An exposed β-strand edge poses a chemical problem: its backbone needs hydrogen-bond partners, while the greasy side chains nearby need cover from water. The antitoxin HicB from Methyloligella halotolerans presents such a site to a 63-residue minibinder. Every structure and binding outcome here is a model's prediction, and none is measured.

Target sequence: MHCMYPAEIEGSEGDYVATFRDLPEAKGCGPTREKAIKKARKALDAALRHRMKEGEPLPPPSKAQIREILVTPFAEMAAKSLIVRTCQASGLKRADLARHLGLKKKALKKLLDPNHESSIAEIETALRGFGYELAVGCFSQRELQP

Starting binder: SVEDLTDQEIVDRLTALTKRRVHEALGIPEENVEVQIFDYDLEKGYFIAAYEDKIEAEALLNN

The two are predicted to dock like this:
Amino acid sequence: MHCMYPAEIEGSEGDYVATFRDLPEAKGCGPTREKAIKKARKALDAALRHRMKEGEPLPPPSKAQIREILVTPFAEMAAKSLIVRTCQASGLKRADLARHLGLKKKALKKLLDPNHESSIAEIETALRGFGYELAVGCFSQRELQP
Amino acid sequence: SVEDLTDQEIVDRLTALTKRRVHEALGIPEENVEVQIFDYDLEKGYFIAAYEDKIEAEALLNN
């Protein structure tokens, strides 16, 4: 669960609020649970992007408690979060990292910029440099049954 | 049924599905496949993930 954060949803019909223990600034409100969760996902994505832009640490996700659900940022930010954490864990300086990934320094800077819209090709290149392959898949609900 | 599953149970099943599919396509033993689920949608039936072969990933670090 590298990019899934536990959220607590409180309230009742017409007034639901979803909050994140790991990111107190992220909050989603709505008249239904589903709408509050949708807003919370947007808020989570924005909070992670803001921390990344300001150089603040991205908190590791806590384990979900029994009443909590898991919420992810949007897929681009989820992938960028994995890239950022892997870069930090590598211990490589920006110049060495750019060389390892086969990127110019400016391209690496844009990849790590949360406000730069990265292409699928850019994300795949970075992930492959760390041994990851990007997968997009379909499934039926039948395939998830035991 | 699927609607009775927690989000963590759904993630675990999608992880297992991905490991099985990677094994079937590439021959990598399932225990060597690490999976990160980025997103999924139960109603639309899609997911986005990253996977790695632990053995090959270690080799990349030594290159």

The binder's second strand pairs with target residues E133 to F139, with its first strand and first helix touching the surface alongside. Each variant mutates the incumbent, the best design so far, and is compared with it. Target residues are always marked as such; all others are the binder's.

Problem. On the strands, F38 packs against target A78, A79, L82 and L134, A49 pairs with target A135, and E52 touches target Y132. What follows from F38M, A49D and E52D?

Solution. Computed binding goes down sharply, leaving no reliable pose. A charge within the paired strand may be costly, but the three mutations cannot be separated. The starting design stays.

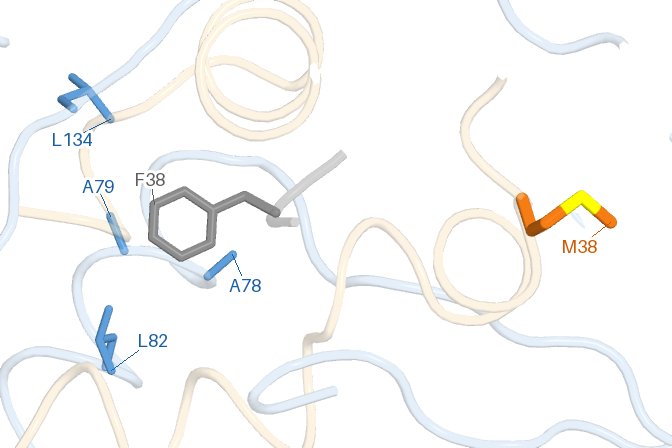
F38M overlaid on the earlier pose near target A78, A79, L82 and L134, with the old side chain gray, the new orange and the target blue. The close-ups each come from a single predicted structure, whose polar contacts are dashed; the discussion ignores those that don't recur across predictions.

Problem. L60, in the second helix, grazes target H100 and G131. What does L60M do?

Solution. Computed binding holds level, and the mutation is dropped. M60 rests against target G131, apparently too peripheral a contact to matter.

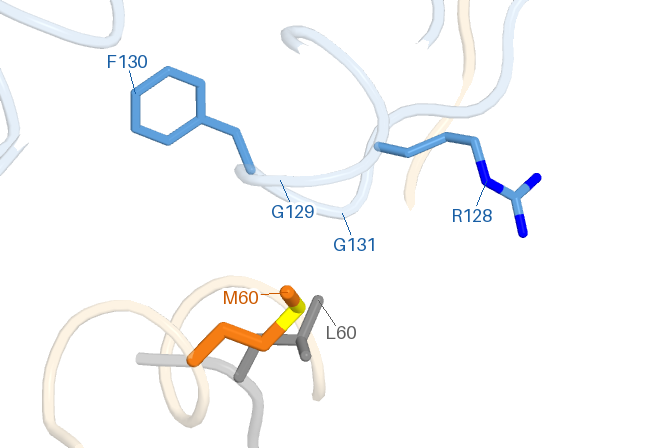
L60M beside target R128 to G131.

Problem. D7, in the first helix, touches target L70 and hydrogen-bonds to its backbone, while Y46, in the second strand, skims target G137 to F139. How do D7T and Y46V fare?

Solution. Computed binding goes up, and both join the incumbent. T7 keeps the hydrogen bond and adds packing on target I69, while V46 remains marginal. Threonine's hydroxyl and methyl plausibly suit this mixed spot, though neither mutation is tested alone.

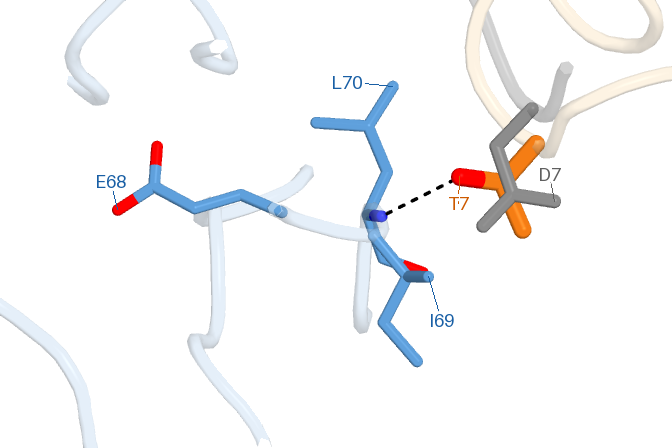
D7T beside target E68, I69 and L70.

Problem. E52, on the second strand, packs against target Y132 and hydrogen-bonds to it. What happens with the charge reversal E52R?

Solution. Computed binding goes up, so R52 is carried forward. It keeps those contacts, touches target G131 and hydrogen-bonds to the backbone of target F130. E34 also engages target Y132. Arginine's length and hydrogen-bond donors probably let it reach a carbonyl that glutamate cannot satisfy.

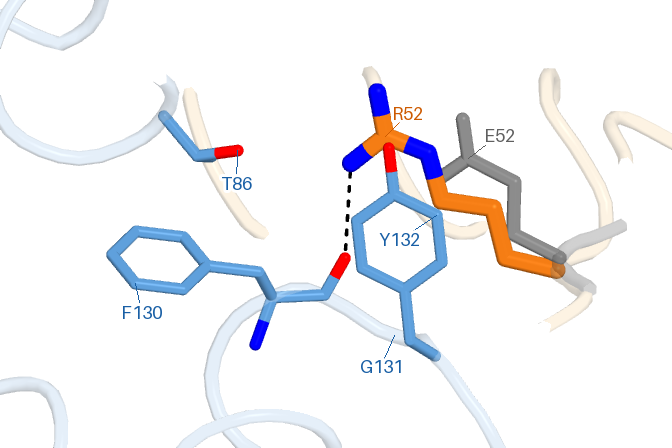
E52R with target T86, F130, G131 and Y132.

Problem. I10, in the first helix, brushes target L144, and V35, in the first strand, has no lasting target contact. Do I10T and V35A matter?

Solution. Computed binding is essentially unchanged, and neither is kept. Both smaller residues stay on the sidelines, which probably explains the tolerance.

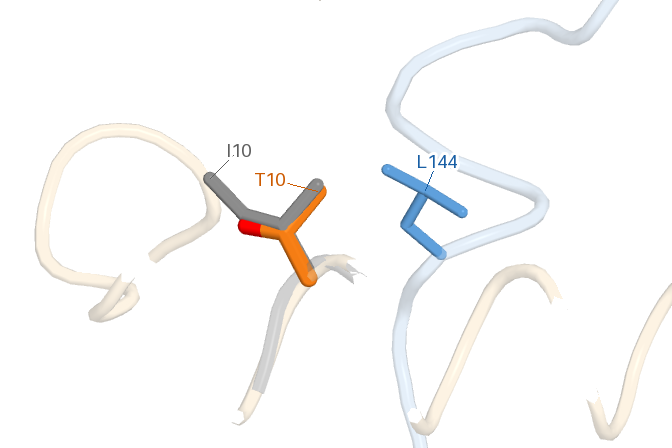
I10T near target L144.

Problem. In the incumbent, L60 lies against target F130. What comes of L60V?

Solution. The incumbent stays, with computed binding about equal. V60 only grazes target H100 and G129, while L61 picks up target S90. As with methionine, this position seems undemanding.

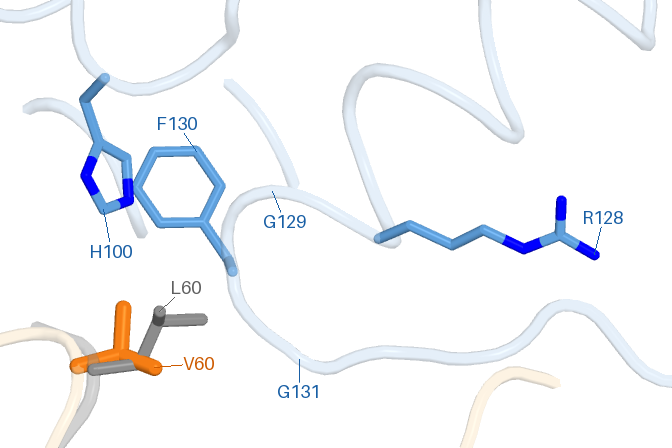
L60V near target H100 and R128 to G131.

Problem. R20, in the first helix, makes no persistent contact with the target. What is the effect of R20M?

Solution. Computed binding hardly moves, and R20 remains. Methionine finds no partner either, so this charge appears dispensable.

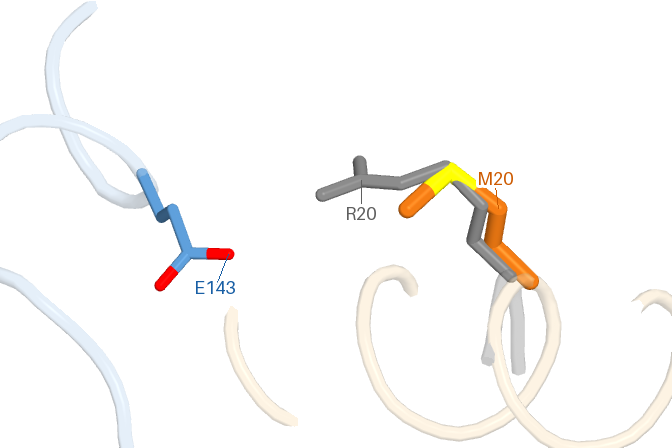
R20M near target E143.

Problem. On the strands, E34 hydrogen-bonds to target Y132, D41 brushes target F139, and Y51 pairs with target E133 while packing on it and on target A135. What do E34V, D41F and Y51R bring?

Solution. Computed binding goes far down, and the variant, with no dependable pose, is discarded. Losing the tyrosine's packing or the glutamate's hydrogen bond could be responsible.

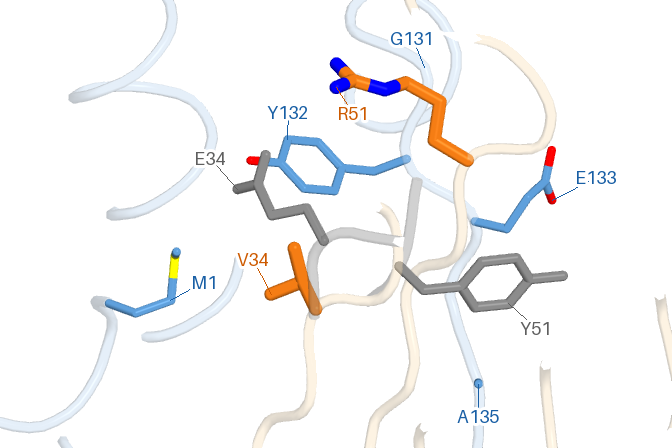
Y51R and E34V overlaid on the earlier pose near target M1, Y132, E133 and A135.

Problem. L17, in the first helix, leans on target E143. How does L17Y compare?

Solution. Computed binding stays level, and the incumbent stands. Y17 still touches target E143 and hydrogen-bonds to the backbone of target C138, but R21 loses its bonds to both. This looks like an even trade.

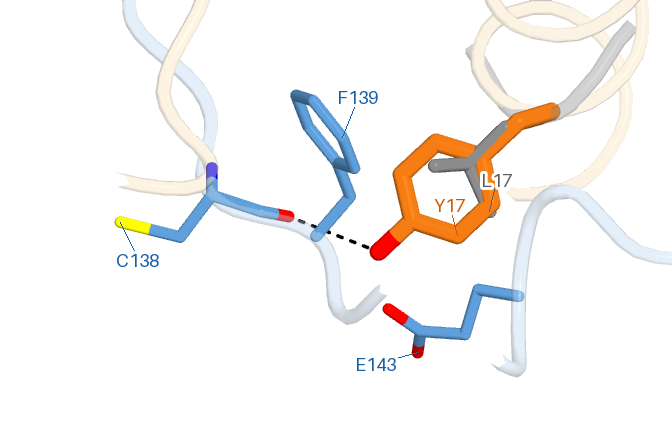
L17Y with target C138, F139 and E143.

Problem. Along the second strand, F47 covers target G137 and F139, A50 touches target Y132, and Y51 pairs with target E133. What results from F47Y, A50V and Y51N?

Solution. Computed binding goes down steeply, and all three are rejected. Y47 preserves its contacts and V50 adds target E133 and L134, but N51 loses the pairing and packing. T7 also loses its hydrogen bond. Position 51 is the leading suspect, since its ring may steady the end of the paired strand.

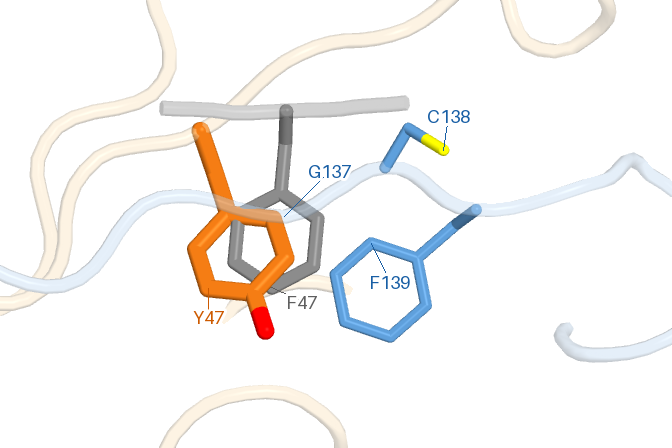
F47Y against target G137, C138 and F139.

Problem. A49 pairs with target A135, A50 touches target Y132, and A57, in the second helix, skims target F130. Where do A49V, A50P and A57V lead?

Solution. Computed binding goes down, so the alanines stay. V49 packs on target A135, P50 adds target L82 and L134, and V57 remains marginal. However, E34 lets go of target Y132, and I48 of target L134. Proline, rigid and lacking a backbone NH, may distort the strand.

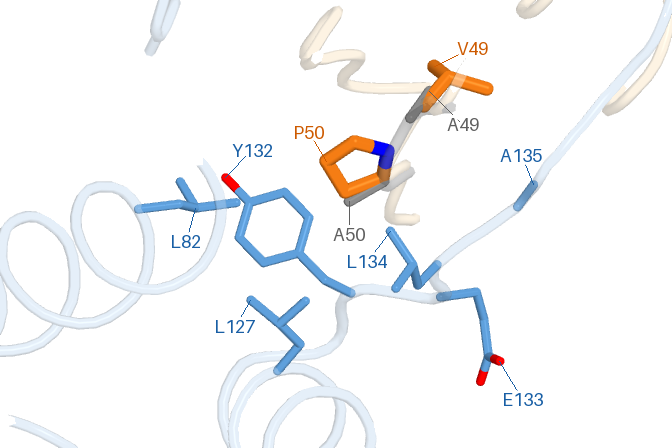
A50P and A49V with target L82 and Y132 to A135.

Problem. L5, in the opening loop, only brushes target L144. Does L5I make a difference?

Solution. No real change appears in computed binding, and L5 stays. Isoleucine makes no regular contact, suggesting that the original touch contributes little.

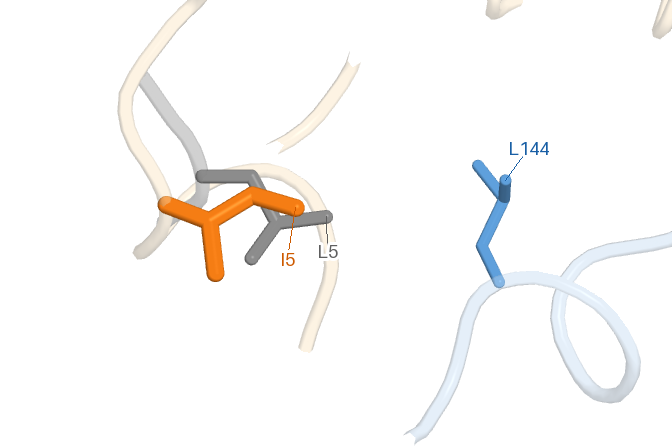
L5I near target L144.

Problem. S1 grazes target Q145, T7 packs on target I69 and L70 and bonds to the latter's backbone, and L17 touches target E143. What about S1L, T7V and L17K?

Solution. Computed binding goes down, and the variant is set aside. L1 stays peripheral. K17 touches target F139 and forms a salt bridge with target E143, while R21 loses its bonds, as it does without penalty in L17Y. The likelier cost is V7, which lacks a hydroxyl and loses both the hydrogen bond and target I69.

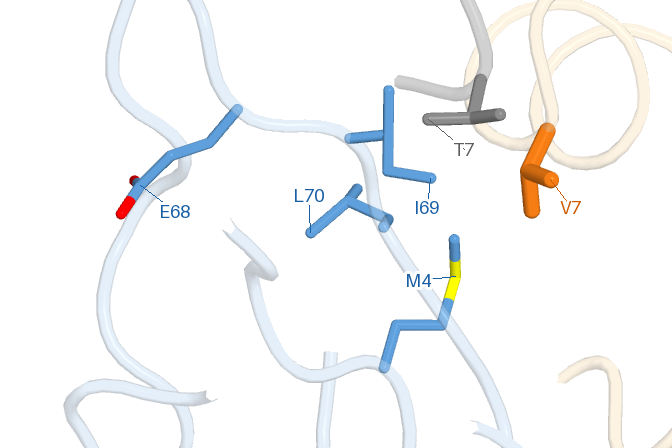
T7V with target M4, E68, I69 and L70.

Problem. E24, in the first helix, has no stable target contact, F38 packs among target C3, A78, A79, L82 and L134, and A49 pairs with target A135. How do E24R, F38L and A49Q perform?

Solution. Computed binding goes up, and all three enter the incumbent. R24 stays clear of the target. L38 gives up target L82 and L134 but keeps the rest, including a backbone hydrogen bond to target T72. Q49 retains the pairing and adds packing on target A135. Valine packs there too, in a variant that fares worse, so the contacts do not readily explain the gain.

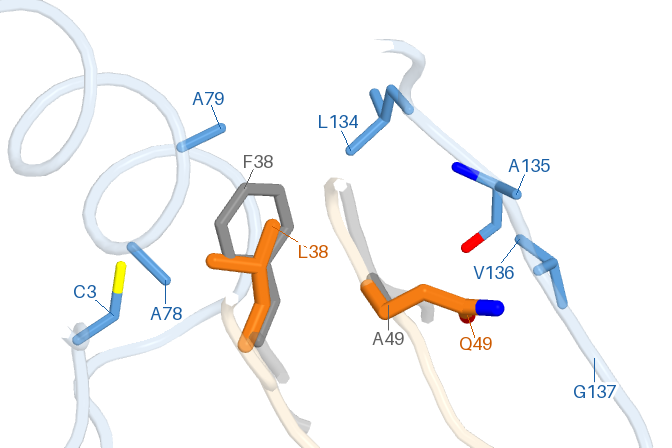
F38L and A49Q with target C3, A78, A79 and L134 to G137.

Problem. On the strands, I37 packs on target M4, D41 brushes target F139, and Q49 sits against target A135. What do I37W, D41F and Q49Y change?

Solution. Computed binding goes down, leaving the incumbent in place. W37 adds target H2, Y49 adds target V136, and F41 merely grazes target R41. Meanwhile T7 loses its hydrogen bond and L38 leaves target C3, so the bulky rings may be nudging the binder out of position.

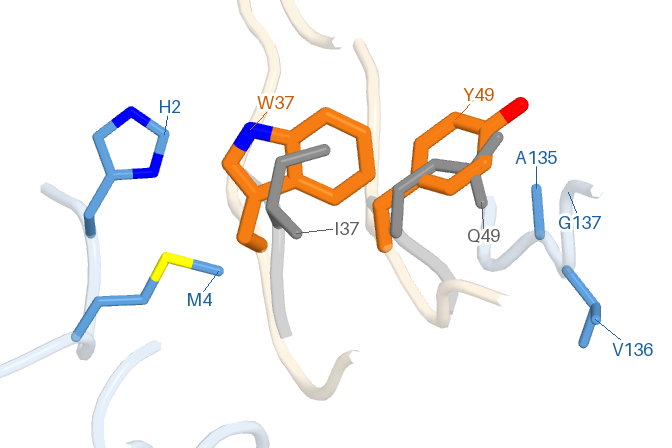
Q49Y and I37W with target H2, M4 and A135 to G137.

Problem. L17 and R20 now both skim target E143, L17 also brushes target F139, and Y51 pairs with and packs on target E133. What is the result of L17H, R20E and Y51D?

Solution. Computed binding goes down drastically, no credible pose emerges, and nothing is kept. New acids near target E133 and E143 could be repelled, and the tyrosine ring is again missing.

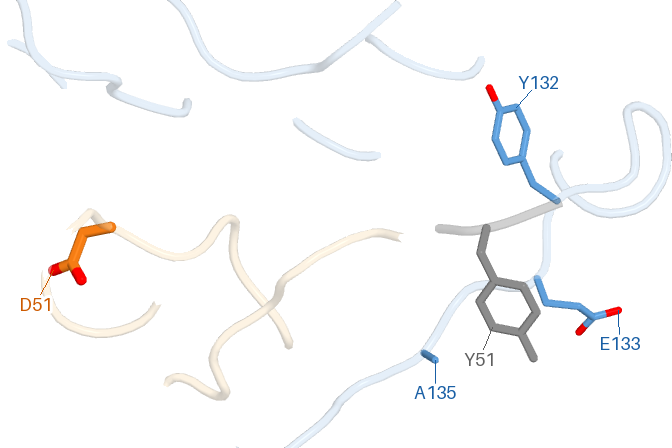
Y51D overlaid on the earlier pose near target Y132, E133 and A135.

Problem. V46 lightly touches target G137 to F139, and Y51 lies against target E133. How do V46N and Y51R turn out?

Solution. With no trustworthy pose, computed binding goes far down, and the incumbent stays. Arginine could in principle pair with target E133, yet it fares badly in both variants carrying it. Asparagine, a poor strand former, may contribute too.

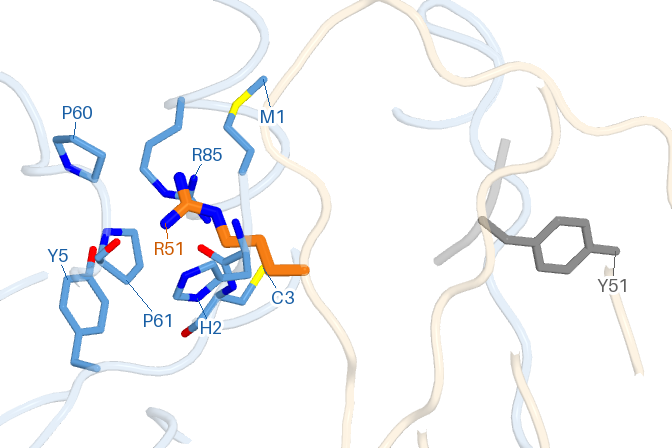
Y51R overlaid on the earlier pose, with target M1, H2, C3, Y5, P60, P61 and R85 drawn.

The best design carries D7T, E24R, F38L, Y46V, A49Q and E52R. Its computed binding is far above the starting design's, and its interface is predicted with confidence.

Final binder: SVEDLTTQEIVDRLTALTKRRVHRALGIPEENVEVQILDYDLEKGVFIQAYRDKIEAEALLNN

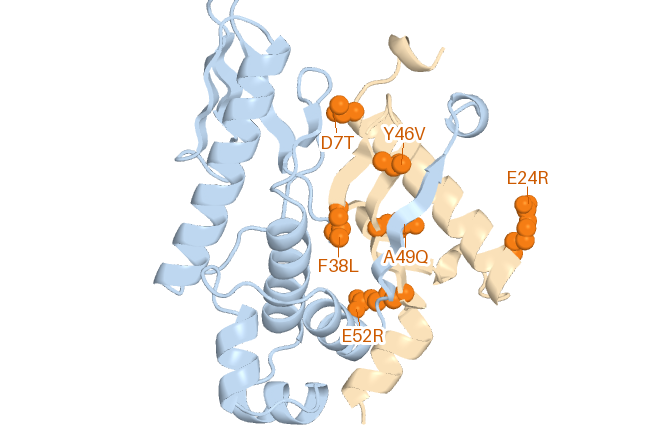
The final complex, with the target pale blue, the binder pale orange and side chains that differ from the start as orange spheres.

The predictions favor an unbroken strand pairing from G45, F47, Q49 and Y51 to target F139, G137, A135 and E133. Tyrosine at 51 looks especially important: every variant replacing it falls sharply, although each has other mutations too. Arginine at 52, reaching the backbone of target F130, is the one gain traced to a single mutation.

Around that strand, the model favors a small hydrogen-bonding residue at 7 for target L70, and nonpolar cover from L38 on target A78 and A79, I37 on target M4, and L14 and F47 on target F139. Leucine at 38 and glutamine at 49 are supported only as part of a group. Positions 5, 10, 20, 35 and 60 tolerate the substitutions tried. The predictions argue against proline or acids within the paired stretch, and against bulky rings at 37, 41 and 49 together, because extra contacts can come at the expense of existing ones.